The surface that this nanobody covers on its target, a bacterial EthD domain-containing protein, is formed mostly by two helical stretches, where exposed phenylalanines and a methionine lie among acidic and basic side chains. All structures and effects described here come from structure prediction, and none from a binding experiment.

The target sequence is: MFTMMTVIRKKPEITTEDFRRFMEFDYGPTYVGLPETREYIQHYLSDVMTDGAELPIDAIVKISFDSKEEMMKALQADSYKKAAKMREEFMRETSVGIHSAVVDKTLRLV

The starting nanobody is: QVQLVESGGGLVQVGGSLRLSCVVSGSVDSLLIMGWYRQAPGKRREMVADIFLTGSTFYAGSVKGRFTISRDNAKKTSYLQMNNVKPEDTGVYYCRLTSRGVYWGQGTQVTVSS

Folding the sequences together gives this model.
């Protein structure tokens, strides 16, 4: 199983309500519709105990594939290209707000 | 209640042009993404073009360079300019809106004849 987590910050001109509608109705389907997708979870976030944090995180997304090779195949799909355009329209630039990482290990301690 | 009404469909000769319109009526709080999809007989409905709130666009590869989507936010209307049409462009064209939810029009038939 090849799993990635992505931290997402919306553009400031987009309201939280509009961002969440976009995420559910337009962005999510581009990934759920990929035949390679095994798991796709969106977490919508609100700040609770922020002490000098830079920009609030608006969502964390988890996506899983059978392998890195299957993920690379999925990146060639037209729906992924549409998702990339949607990131440009609704999300802050990757250099300032979007961070994607591979999940190397998951531990359940309770 | 939100309604989307397409117009401008009909018969067009190969290489010709048509302009489709979609008017949004009813109470909406936002026009996040306006789009056009199409369905040919026996095929799945496919995306043709989307236009975002900023005016940026995304096109299916099969129509890029021939079709142009635009929007008029004051009129709550999207347009699909179809140029240099081909037989494979034949189908029912549906407008789509992302707002409080996803809304679809009833569809307008476009038939490309030789």
């Amino acid at each position: 199983m090849f799993t990635m987590m992505t931290v997402i910050r919306k553009k400031p001109e987009i309201t939280t309500e509009d961002f969440r509608r976009f995420m559910e109705f337009d962005y999510g389907p581009t990934y759920v519709g990929l035949p390679e997708t095994r798991e796709y979870i969106q977490h919508y976030l609100s700040d609770v105990m922020t002490d000098g944090a830079e920009l609030p995180i608006d969502a964390i997304v988890k996506i899983s594939f059978d392998s890195k090779e299957e993920m690379m195949k999925a990146l060639q799909a037209d729906s992924y290209k549409k998702a990339a355009k949607m990131r440009e329209e609704f999300m802050r630039e990757t250099s300032v707000g979007i961070h994607s990482a591979v999940v190397d290990k998951t531990l359940r301690l309770v | 209640q939100v309604q989307l009404v397409e117009s401008g469909g009909g018969l067009v000769q190969v290489g010709g042009s048509l302009r489709l319109s979609c008017v949004v009526s009813g109470s909406v709080d936002s026009l996040l993404i306006m789009g056009w999809y199409r369905q040919a007989p026996g095929k799945r409905r496919e995306m043709v073009a989307d236009i975002f709130l900023t005016g940026s666009t995304f096109y299916a590869g099969s129509v890029k360079g021939r079709f142009t989507i635009s929007r008029d936010n004051a009129k709550k209307t999207s347009y699909l300019q179809m140029n240099n049409v081909k037989p494979e462009d034949t189908g029912v064209y549906y407008c789509r809106l992302t707002s409080r939810g996803v809304y679809w029009g009833q569809g307008t038939q476009v038939t490309v004849s030789s």

Residues are numbered sequentially along each chain, without an antibody numbering scheme. At the outset, the nanobody's CDR1 lies over target residues Asp18, Arg21, Asp26 and Phe90, CDR2 over the stretch from Lys81 to Phe90, and CDR3 over Arg21, Phe25 and Asp26. Each design is made from, and compared with, the best one so far, called the reference. Mutated residues always belong to the nanobody, and the partners they contact to the target.

The first design is S30N/L32I/G101T. In CDR1, Ser30 hydrogen-bonds to Asp18 and Leu32 rests against Asp18 and Phe90, while Gly101 in CDR3 only grazes Phe25. Computed binding goes up sharply, and this design becomes the reference. Asn30 keeps the hydrogen bond and fits more closely against Asp18, Ile32 additionally reaches Arg21, and Thr101 lies against Phe25. Nearby, the nanobody's Asp29, Ile33 and Thr98 gain packing with Arg21, Phe22 and Phe25, respectively. A snugger fit probably explains the gain, although no single mutation can be credited.

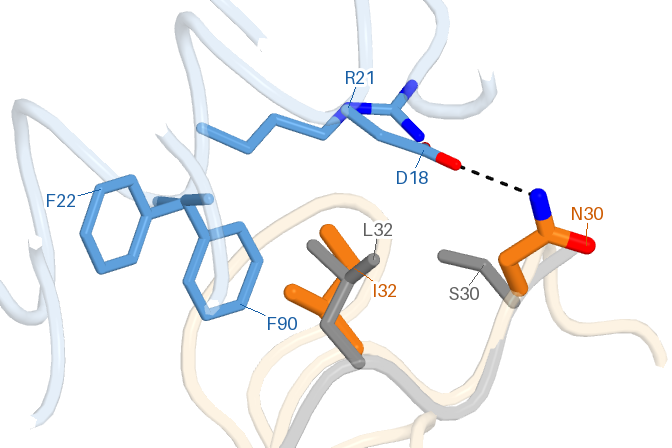
L32I and S30N beside target Asp18, Arg21, Phe22 and Phe90, with old side chains in gray, new ones in orange and target residues in blue. Each close-up shows one of several predicted models, with close polar atoms joined by dashes; a bond that most other predictions lack is treated as absent in the text.

D29S/T98R/T101G alters the salt bridge from Asp29 to Arg21, the hydrogen bond from Thr98 to Asp26, and the contact both threonines make with Phe25. The modelled interaction gets much weaker, and the nanobody has no reliable placement. Lost charge pairing, crowding by arginine and the missing side chain at 101 could each contribute.

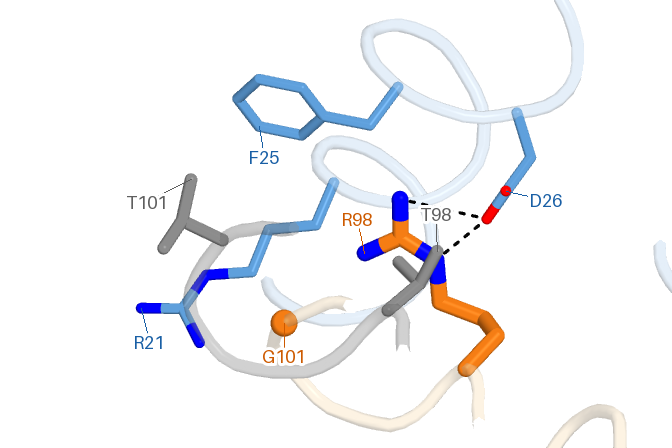
T98R and T101G with target Arg21, Phe25 and Asp26.

In CDR2, T54V replaces a threonine that hydrogen-bonds to Glu89. This design is expected to be a far weaker binder, and its position on the target is uncertain. Valine has nearly the same shape as threonine but lacks the hydroxyl, which suggests that the bond to the carboxylate is important.

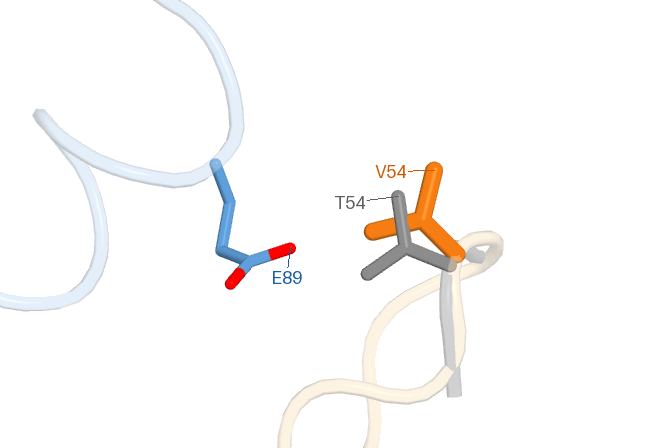
T54V laid onto the reference pose, next to target Glu89.

R96F/T98H/S99Q falls entirely within CDR3. Arg96 forms a salt bridge with Asp26 and a hydrogen bond to the Phe25 backbone, Thr98 engages the same residues, and Ser99 brushes Arg21. The design scores far below the reference, with no dependable binding geometry. Phenylalanine cannot supply arginine's polar bonds, a plausible cause that is not separable from the other two mutations.

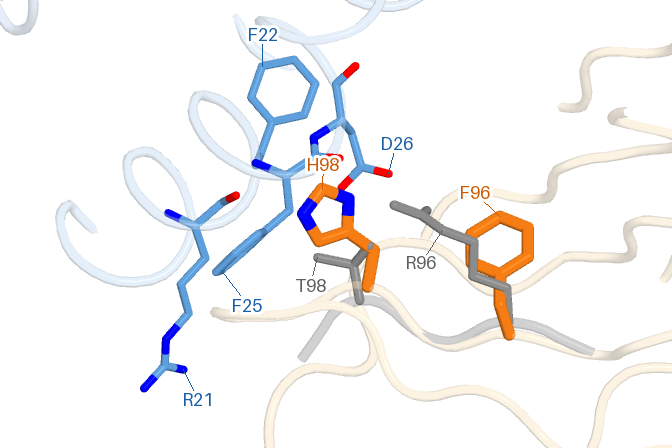
T98H and R96F laid onto the reference pose, with target Arg21, Phe22, Phe25 and Asp26.

I32F puts an aromatic ring where Ile32 sits among Asp18, Arg21 and Phe90. The mutation is predicted to destabilize the complex severely, leaving no well-defined arrangement. The space probably suits a compact aliphatic group and cannot take a rigid ring, even with target phenylalanines nearby.

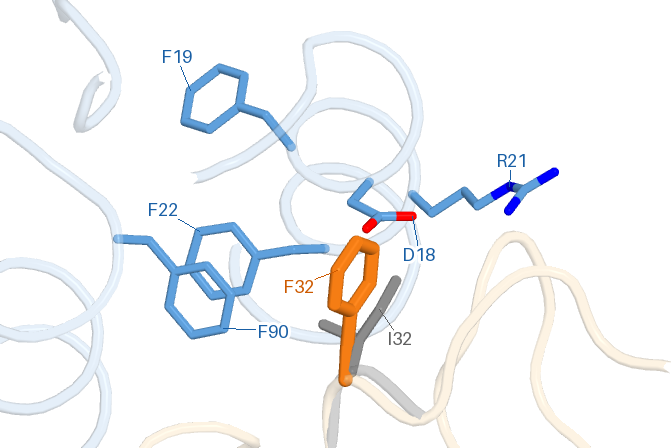
I32F laid onto the reference pose, among target Asp18, Phe19, Arg21, Phe22 and Phe90.

N30T/L53I/T101P touches all three loops, at residues that hydrogen-bond to Asp18 (Asn30), lean on Ile14 (Leu53) and cover Phe25 (Thr101). Computed binding goes down steeply, and the nanobody docks differently. Ile53 now meets Glu89 and Phe90, while Thr30 and Pro101 find no consistent partner. Losing the holds on Asp18 and Phe25 may be what lets the nanobody shift.

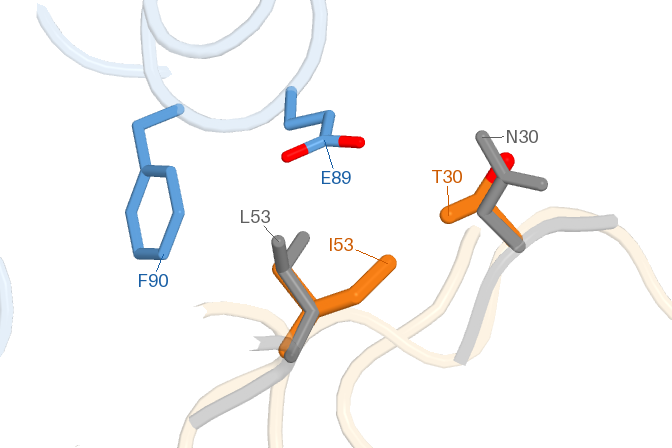
L53I and N30T near target Glu89 and Phe90, with the reference nanobody laid onto the new pose.

I33V shortens a CDR1 side chain that contacts Phe22, Asp26 and Phe90. The modelled interaction is essentially unchanged, and the reference is retained. Val33 keeps only Asp26, while the nanobody's Asp50 gains packing against Lys82. Either the aromatic contacts contribute little at this position or the gain elsewhere offsets their loss.

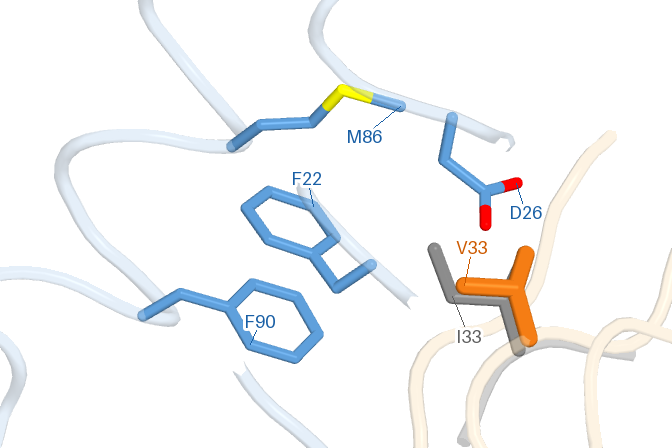
I33V with target Phe22, Asp26, Met86 and Phe90.

T98N changes only Thr98, which lies against Phe25 and Asp26 and hydrogen-bonds to the latter. A much weaker binder is expected, and no trustworthy pose emerges. Asparagine can also donate hydrogen bonds, so polarity alone seems insufficient. Threonine's short, branched shape may serve the ring and the carboxylate at once, as the arginine and histidine tried earlier presumably could not.

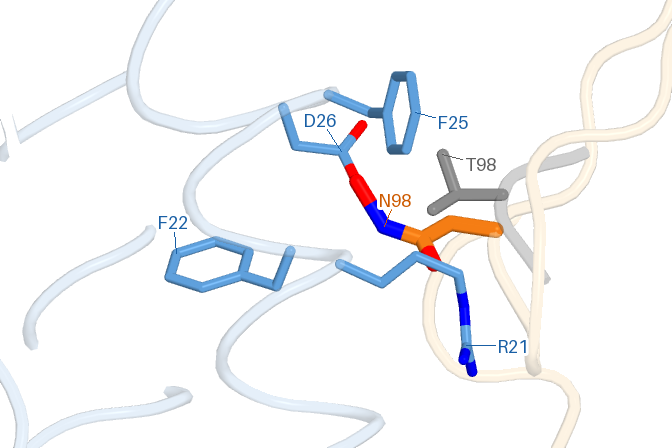
T98N with target Arg21, Phe22, Phe25 and Asp26.

S99Y enlarges a CDR3 residue that has only a glancing contact with Arg21. The design scores below the reference. Tyr99 is no better engaged, and although the nanobody's Thr98 gains contact with Arg21, Asp29 and Ile32 lose theirs, including the salt bridge. The ring appears to disturb the arrangement around this target arginine without adding a useful contact.

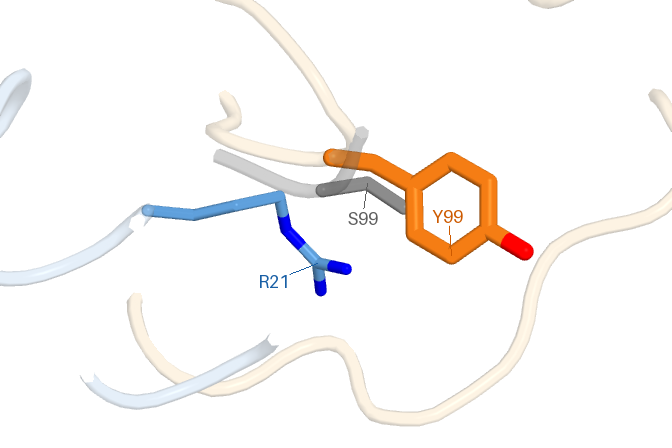
S99Y beside target Arg21.

I32R/L53G/S56W replaces Ile32, between Asp18, Arg21 and Phe90, along with Leu53, which contacts Ile14, and Ser56, which hydrogen-bonds to Glu89. The modelled interaction becomes far weaker, and the docking is unresolved. Placing a positive charge near Arg21, removing a hydrophobic side chain and adding bulk beside Glu89 are all possible causes.

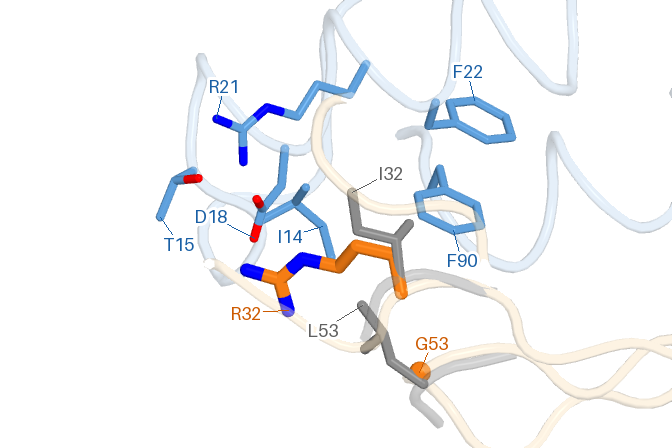
I32R and L53G laid onto the reference pose, with target Ile14, Thr15, Asp18, Arg21, Phe22 and Phe90.

In D29E/T57Q/R100L, the original Asp29 and Arg100 both lie against Arg21, the former in a salt bridge, and Thr57 skims Lys85. Together the mutations are predicted to destabilize the complex greatly, and no credible placement is found. Glutamate preserves the charge at 29, so its greater reach or either accompanying change may be responsible.

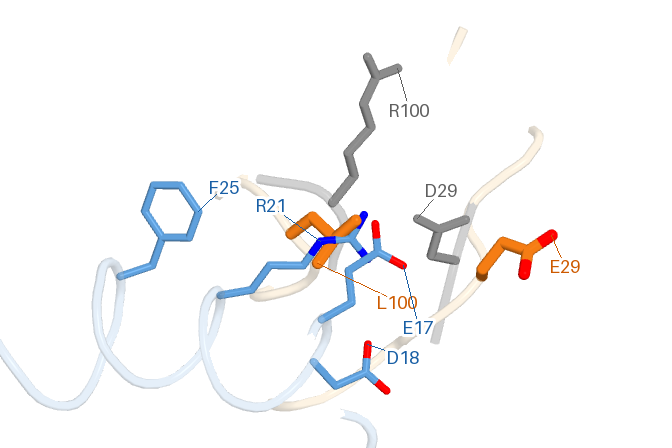
R100L and D29E laid onto the reference pose, with target Glu17, Asp18, Arg21 and Phe25.

S99A removes the hydroxyl from the serine at the fringe of Arg21. Computed binding goes down. Ala99 remains marginal, the nanobody's Arg100 gains a backbone hydrogen bond with Arg21, and Asp29 loses its packing there. Since both a smaller and a larger residue fare worse, serine may help set the loop's shape, though the contacts do not establish this.

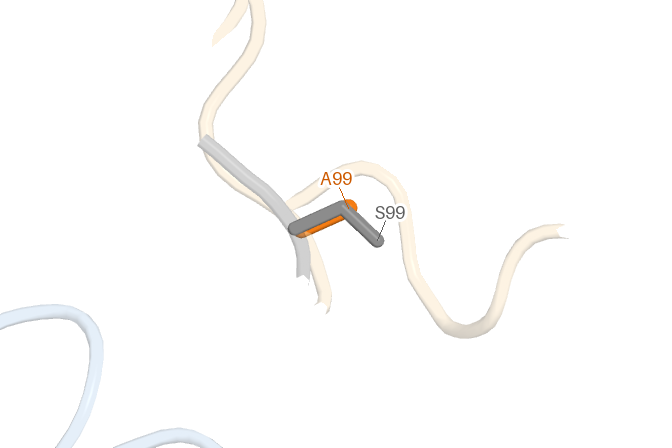
S99A, with no target residue close enough to be drawn.

D29N/I32L/S99V changes three neighbours of Arg21: its salt-bridge partner Asp29, Ile32, which also meets Asp18 and Phe90, and the lightly touching Ser99. This design scores well below the reference, by a large margin, and cannot be placed with confidence. Each mutation is modest, but together they may undo the fit around the arginine.

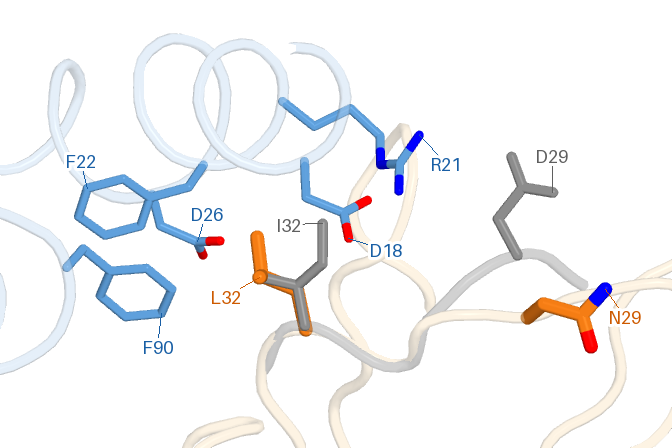
I32L and D29N with target Asp18, Arg21, Phe22, Asp26 and Phe90.

F52N exchanges the CDR2 ring that lies across Lys85, Met86, Glu89 and Phe90 for a small amide. The modelled interaction weakens drastically. The nanobody adopts another pose, in which Asn52 hydrogen-bonds to Glu24. The ring probably anchors CDR2 by covering Met86, Phe90 and the aliphatic parts of the charged side chains, which asparagine is too small and polar to do.

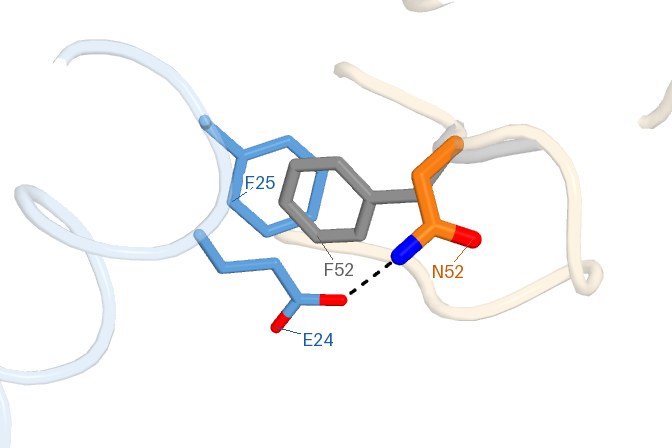
F52N near target Glu24 and Phe25, with the reference nanobody laid onto the new pose.

S56G removes a CDR2 side chain that rests on Glu89 and hydrogen-bonds to it. The mutation is predicted to stabilize the complex, and the design becomes the new reference. Gly56 makes only slight contact with Glu89, so the contacts do not explain the improvement. Glycine may ease the turn in the loop, while the nanobody's Thr54 still satisfies the carboxylate.

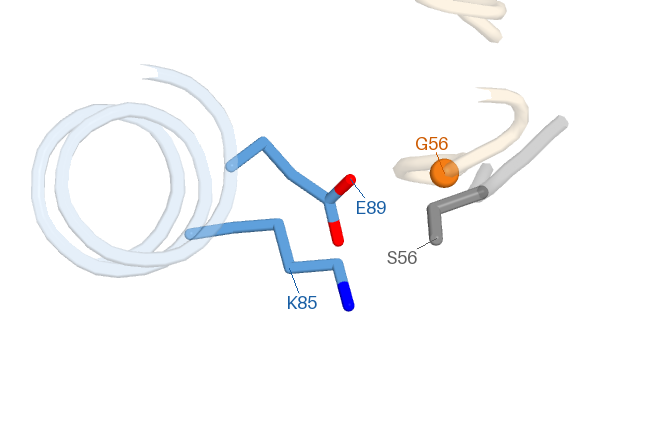
S56G with target Lys85 and Glu89.

D29N/T57S/R100G removes two charges. Asp29 pairs with Arg21 but lies near the like-charged Glu17, Arg100 rests against the like-charged Arg21, and Thr57 just reaches Lys85. The design is expected to be a weaker binder than the reference. Asn29 only brushes Glu17, Ser57 stays peripheral, and Gly100 makes a backbone hydrogen bond with Arg21. Relief from repulsion apparently fails to repay the lost salt bridge and packing.

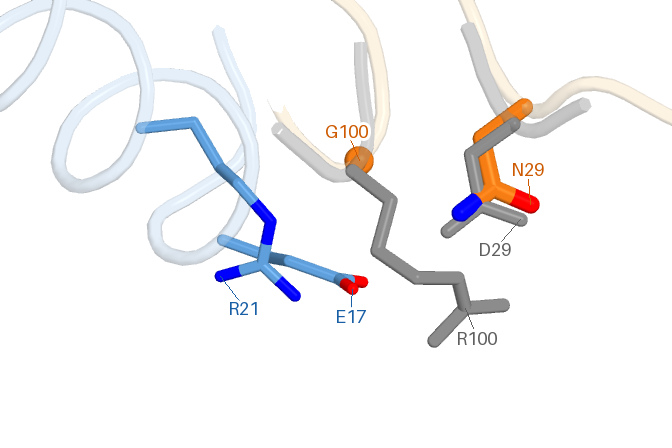
R100G and D29N with target Glu17 and Arg21.

S99I places a branched hydrophobic residue where serine grazes Arg21. Computed binding drops markedly. Ile99 barely reaches Phe25, and the nanobody's Ile32, Thr54 and Arg100 gain contacts with Phe22, Phe90 and Phe25, respectively. However, Ile33 leaves Phe90, and Arg96 loses both its salt bridge to Asp26 and its bond to the Phe25 backbone. As with tyrosine and alanine, the harm seems to act through neighbouring residues.

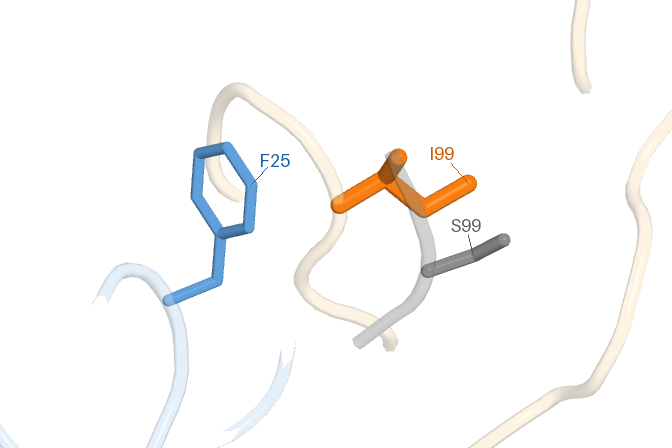
S99I near target Phe25, with the reference nanobody laid onto the new pose.

The best design overall carries S30N/L32I/S56G/G101T. It scores far above the starting nanobody, and its interface is predicted with confidence.

Its sequence is: QVQLVESGGGLVQVGGSLRLSCVVSGSVDNLIIMGWYRQAPGKRREMVADIFLTGGTFYAGSVKGRFTISRDNAKKTSYLQMNNVKPEDTGVYYCRLTSRTVYWGQGTQVTVSS

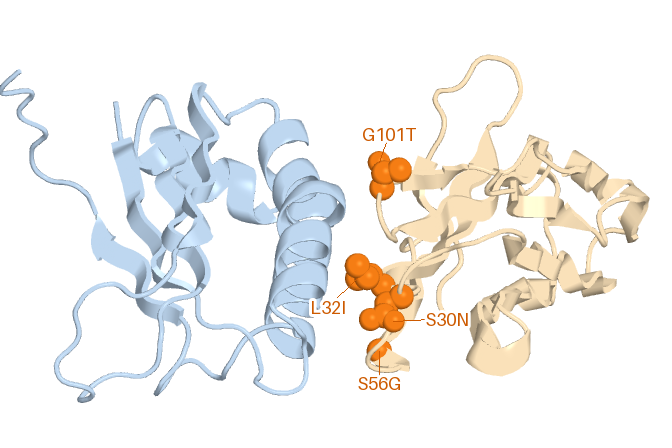
The whole final complex, with the target in pale blue, the nanobody in pale orange and the side chains that differ from the start as orange spheres.

The predictions favor a binder that covers this target's exposed hydrophobic residues while pairing with the charges around them. Single mutations give the clearest support for an aromatic ring at nanobody position 52 over Met86 and Phe90, a hydroxyl at 54 for Glu89, a compact aliphatic residue at 32 beside Arg21 and Phe90, and threonine at 98 between Phe25 and Asp26. They also favor glycine at 56 and serine at 99, despite little direct contact, while 33 accepts isoleucine or valine.

Less direct evidence supports keeping the nanobody's Asp29 opposite Arg21, Arg96 opposite Asp26, Asn30 on Asp18 and Thr101 on Phe25. Its Asp50, paired with Lys82, and Phe58, lying over the target's lysines, persist in the final interface but are untested. The predictions argue against a ring at 32, a small polar residue at 52, loss of the hydroxyl at 54, and replacement of Thr98 or Ser99, particularly where new hydrophobic contacts come at the expense of an established salt bridge.